Biochemist: Which surface of the target does the binder cover? The target is a DUF3892 domain-containing protein from Bacillota, and the binder is a nanobody.

Target sequence: MKAIKIKMKRNCGDSRNVQDIDSIYIDAANTYWKKSEVYDYLQKFPKTITVNIAPYPYLIPAMSIQGEKYVRSAANGTSKDNLLMLPRE

Starting nanobody: EVQLVESGGRLVRTGGSLRLSCAASGFTVSTANVGWFRQAPGKEREVVAAIFRKSGKITHASFVKGRFTISRDNAKNTVYLQMNSLKPEDTAVYYCAADRSATPDDDWGFIYWGQGTQVTVSS

Structural biologist: The modelled site spans strands, loops and helical segments, mixing hydrophobic and polar side chains. All structures and outcomes here are computed, not measured. Numbering runs sequentially along each chain, with no antibody scheme.

Biochemist: What does the mutant with A50→W in CDR2 and F110→L in CDR3 do?

Structural biologist: It ranks worse than the start, which remains the running best. Neither design docks convincingly, so contacts cannot explain the drop.

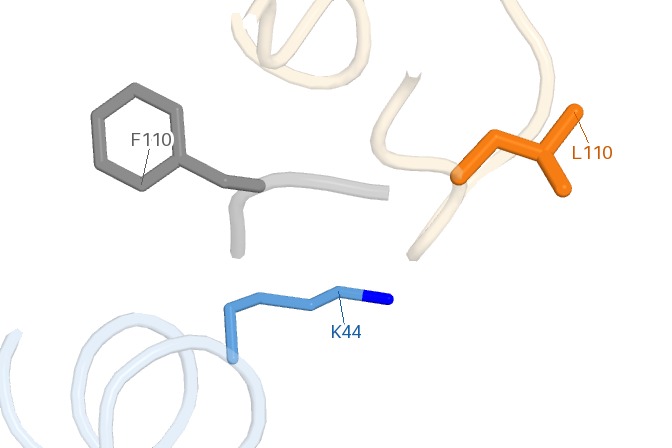
F110→L near target K44, with the old binder laid onto the new pose, the old side chain gray, the new one orange and target residues blue. Dashes in these pictures mark polar contacts in a single prediction; only those that persist from model to model count as bonds in the text.

Biochemist: And T103→H in CDR3?

Structural biologist: Computed binding is about level, so the start stays. The nanobody's placement is uncertain with either residue.

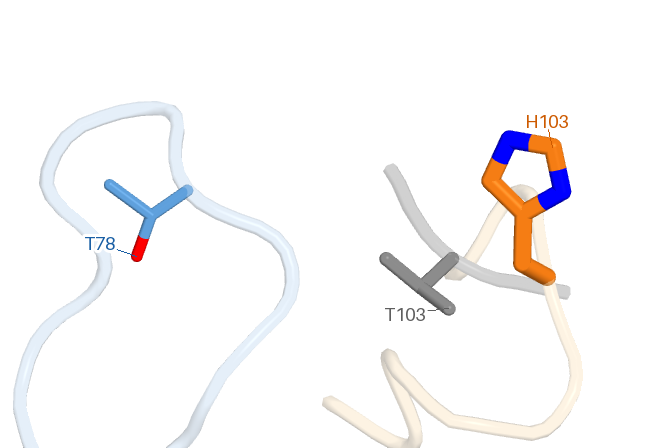
T103→H beside target T78.

Biochemist: What about G109→S with I111→V, also in CDR3?

Structural biologist: Computed binding goes up, making this the running best. A defined pose emerges, with V111 resting against target I60 and A62, and S109 grazing target M63, Y70 and R72. The smaller valine may fit that hydrophobic patch better, and serine may stiffen the loop, but neither edit can be credited alone.

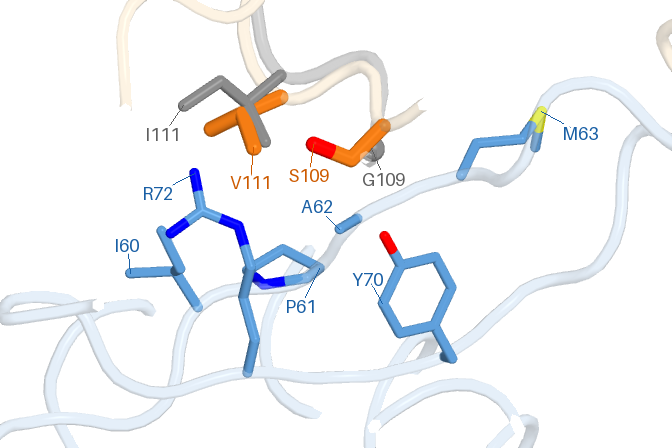
I111→V and G109→S with target I60, A62, M63, Y70 and R72.

Biochemist: From there, T103→G with S109→R?

Structural biologist: That ranks far worse and is dropped. T103 has no persistent contact and S109 only light ones, yet the mutant has no reliable pose. Arginine might crowd the site or repel target R72, or glycine might loosen the loop.

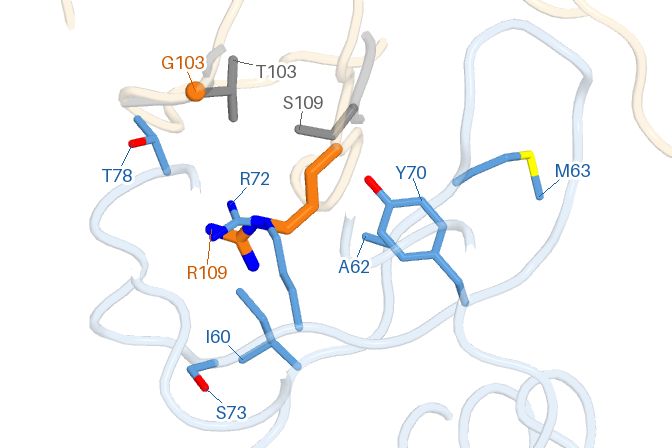
S109→R and T103→G laid onto the earlier design's pose, with target M63, Y70, R72 and T78.

Biochemist: How does F52→N in CDR2 fare with S109→D?

Structural biologist: Computed binding goes down, so the running best stands. F52 has no lasting hold on the target, while S109 brushes target M63, Y70 and R72. The mutant cannot be placed reliably, leaving no evidence that aspartate pairs with that arginine.

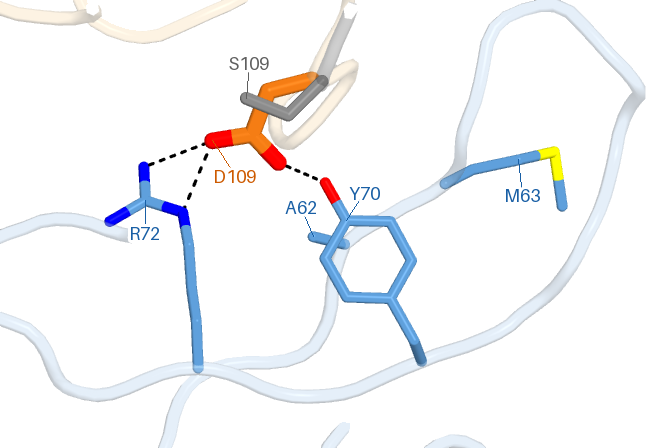
S109→D with target A62, M63, Y70 and R72.

Biochemist: And P104→S in CDR3 with V111→I?

Structural biologist: The pair ranks worse and is not kept. In the running best, P104 leans on target T78, and V111 on target I60 and A62. The mutant's pose is unclear, perhaps because the loop changes shape or isoleucine is too bulky.

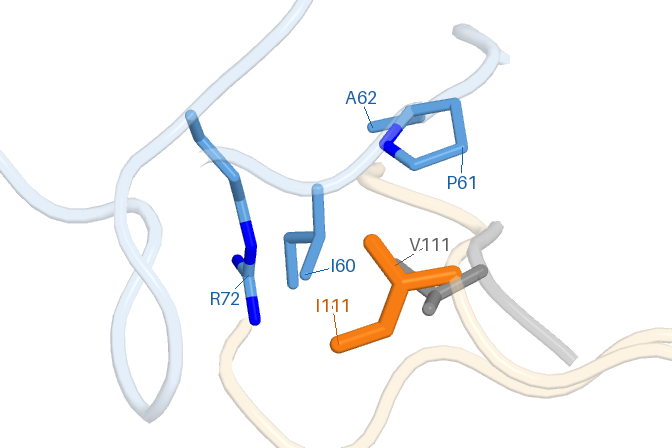
V111→I with target I60, P61, A62 and R72.

Biochemist: What does S109→Q do alone?

Structural biologist: Computed binding goes down sharply, so serine stays. Its glancing contacts give way to an uncertain pose. Since the arginine and aspartate mutants also fall behind, I infer that there is little room here, whatever the charge.

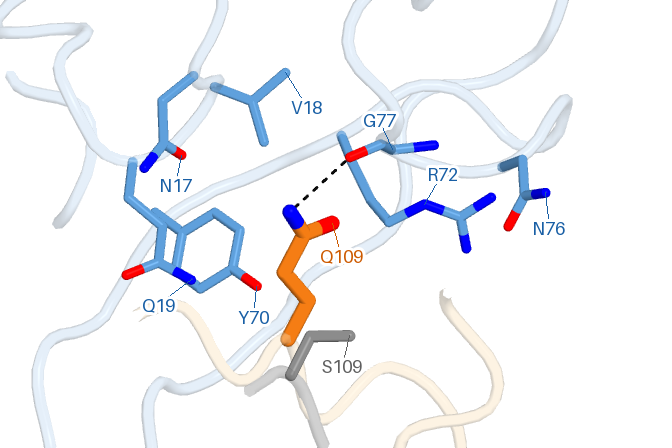
S109→Q with target N17, V18, Q19, Y70 and R72.

Biochemist: And V111→G?

Structural biologist: It ranks far worse, and valine is retained. Glycine has no side chain to lay against target I60 and A62, and no clear pose remains. Lost hydrophobic contact and added flexibility are both plausible causes.

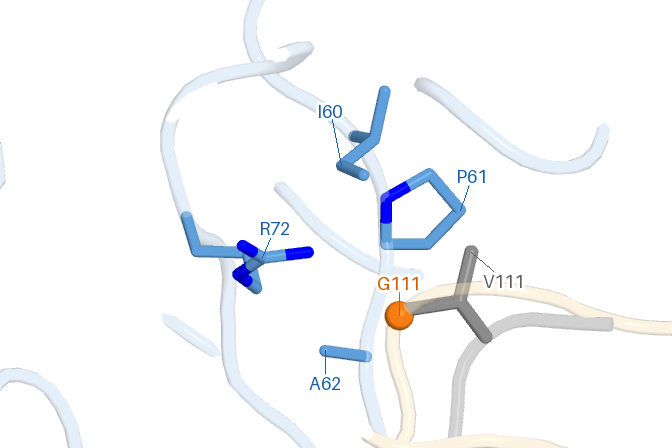
V111→G beside target I60, P61, A62 and R72.

Biochemist: What about F52→N by itself?

Structural biologist: This ranks better and becomes the running best. Neither residue touches the target consistently, so direct contacts don't explain it. Elsewhere, the backbone of binder W108 gains a hydrogen bond to target Y70, suggesting an indirect effect. The result also points to S109→D as the liability in the earlier pairing.

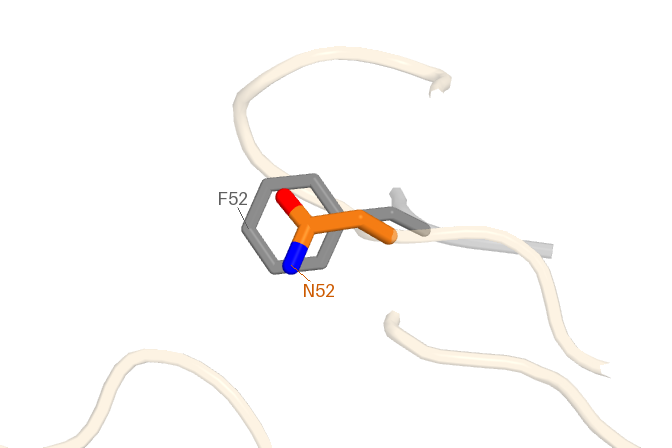
F52→N, with no target residue near enough to draw.

Biochemist: What happens with F110→Q and V111→F together?

Structural biologist: Computed binding goes down steeply, and neither edit is kept. In the running best, F110 shares a backbone hydrogen bond with target M63 and lies against target I65, while V111 covers target I60 and A62. The mutant has no dependable pose. Polar glutamine may be a poor partner for I65, and phenylalanine may overfill the valine's place.

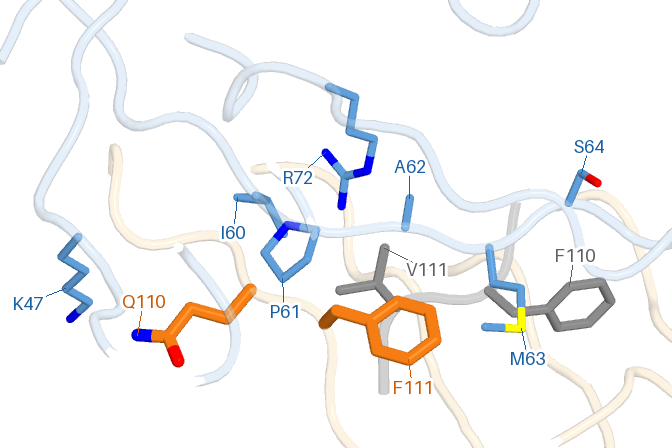
V111→F and F110→Q with target I60, A62, M63 and R72.

Biochemist: How about P104→N with W108→Q, both in CDR3?

Structural biologist: Computed binding goes up a great deal, and both edits join the running best. P104 has no stable contact by this stage, whereas N104 forms a backbone-to-backbone hydrogen bond with target S79. Q108 keeps the tryptophan's backbone hydrogen bond to target Q19, but gives up the one to Y70 and the contact with I65.

Binder D105 also settles against target K80 and D81, hydrogen bonding to the D81 backbone. Replacing proline frees a backbone NH and may let CDR3 mould itself to this target loop. The earlier P104→S also frees it, but comes with V111→I, which may mask any benefit. The shares of N104 and Q108 cannot be separated.

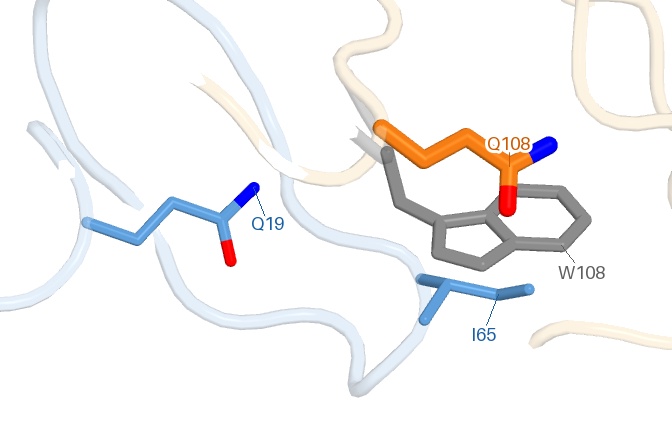
W108→Q with target Q19 and I65.

Biochemist: And D99→N in CDR3?

Structural biologist: The mutant ranks far worse, so aspartate stays. D99 forms a salt bridge with target R72, which neutral asparagine only skims. Binder Q108 picks up contact and a backbone hydrogen bond with target I65, but N104 loses its bond to target S79, and D105 loses its backbone bond to target V18 and its contact with K80. The charge pair seems to anchor the wider loop.

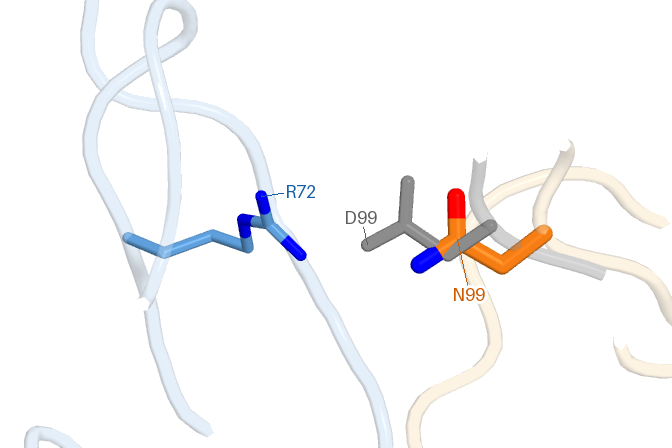
D99→N with target R72.

Biochemist: What does D106→S do, in the same loop?

Structural biologist: It sends computed binding far down, leaving the running best unchanged. D106 sits against target V18 and Y70 and hydrogen bonds to Q19 and Y70, whereas serine scarcely reaches Q19. Binder Q108 gains contact with target I65, but N104 and D105 suffer the same losses as in the previous mutant. Serine is probably too short to hold this network together.

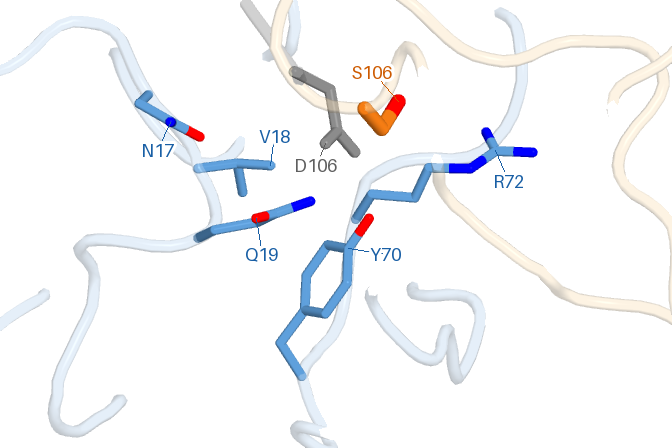
D106→S with target V18, Q19 and Y70.

Biochemist: And F110→Y with V111→I?

Structural biologist: That pair ranks far worse and is discarded. F110's contacts with target M63 and I65, and V111's with target I60 and A62, give way to an unresolved pose. The additions are just a hydroxyl and a methyl, which suggests a close fit, though either could be responsible.

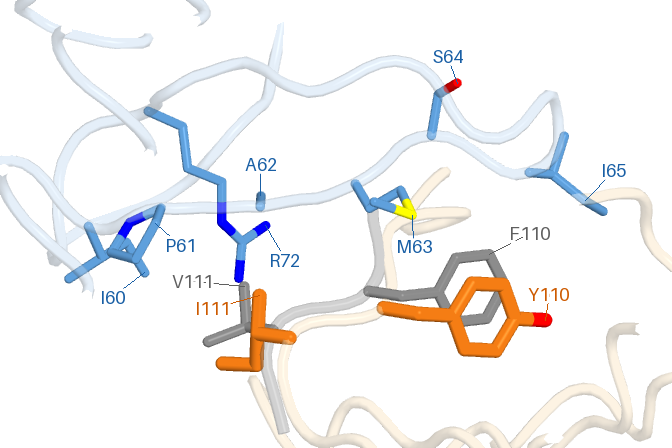
F110→Y and V111→I with target I60, A62, M63 and I65.

Biochemist: How does A50→S fare with D99→E?

Structural biologist: Computed binding goes down a long way, and the running best holds. A50 lightly touches target I65 and D99 pairs with target R72, but the mutant has no trustworthy placement. Glutamate keeps the charge, so its extra length may spoil the geometry, although the serine could also contribute.

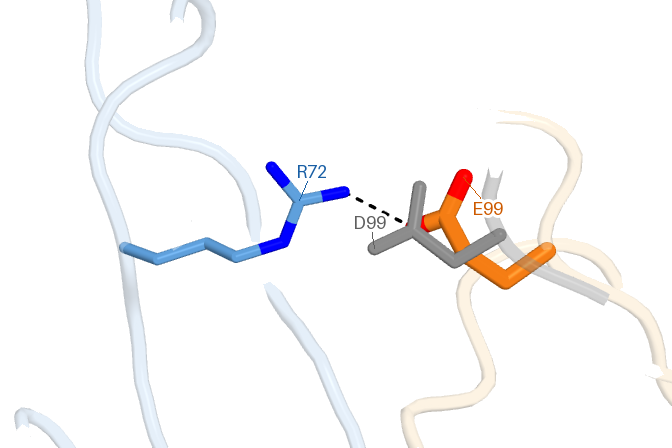
D99→E with target R72.

Biochemist: And V111→L alone?

Structural biologist: Leucine ranks far worse, so valine remains. With it, the pose that sets V111 on target I60 and A62 is no longer defined. Hydrophobicity appears insufficient, and valine's short, beta-branched shape probably matters.

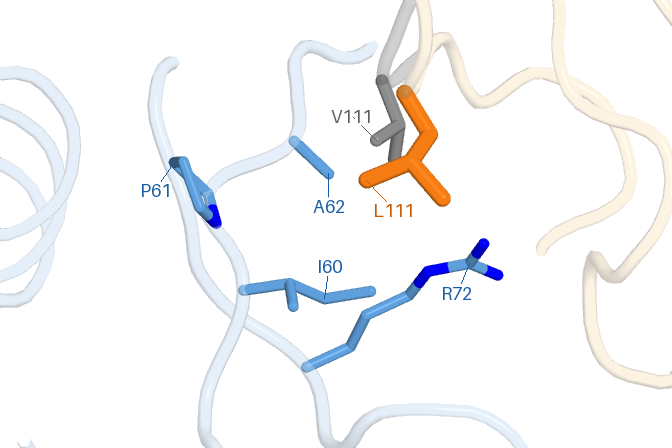
V111→L with target I60, P61, A62 and R72.

Biochemist: Which design is best overall?

Structural biologist: The one carrying F52→N, P104→N, W108→Q, G109→S and I111→V. It ranks far better than the start, and its interface is predicted with confidence.

Final nanobody: EVQLVESGGRLVRTGGSLRLSCAASGFTVSTANVGWFRQAPGKEREVVAAINRKSGKITHASFVKGRFTISRDNAKNTVYLQMNSLKPEDTAVYYCAADRSATNDDDQSFVYWGQGTQVTVSS

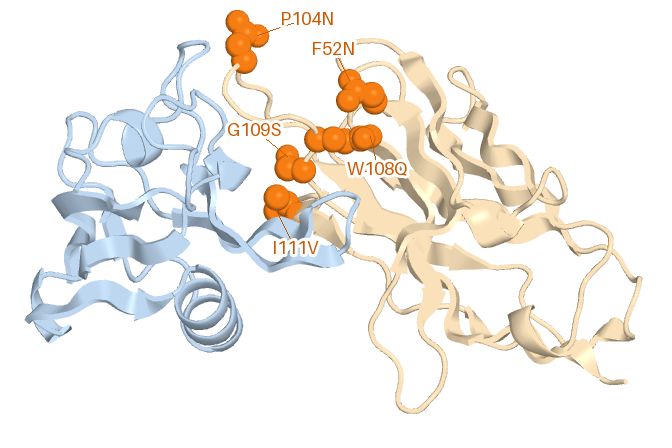
The whole final complex, with the target pale blue, the binder pale orange and side chains that differ from the start as orange spheres.

Biochemist: So what does this target want from a binder?

Structural biologist: The predictions favor a CDR3 with an acidic stretch followed by a closely fitted hydrophobic pair. Single edits support aspartate at binder position 99, facing target R72, and at 106, facing target Q19 and Y70. Around them, binder D105 forms a salt bridge with target R16, D107 hydrogen bonds to target N17, and the backbones of N104 and Q108 bond to target S79 and Q19.

On the hydrophobic side, they favor valine at 111 against target I60 and A62, and phenylalanine at 110 against target I65, though 110 is never edited alone. Binder F37 and W113 add contact with target M63, and binder V47 and T59 with target I65. Small serine suits 109, and asparagine outranks phenylalanine at 52 without steady contact.

They disfavor neutralizing D99, shortening D106, enlarging S109, and making V111 bulkier or stripping its side chain.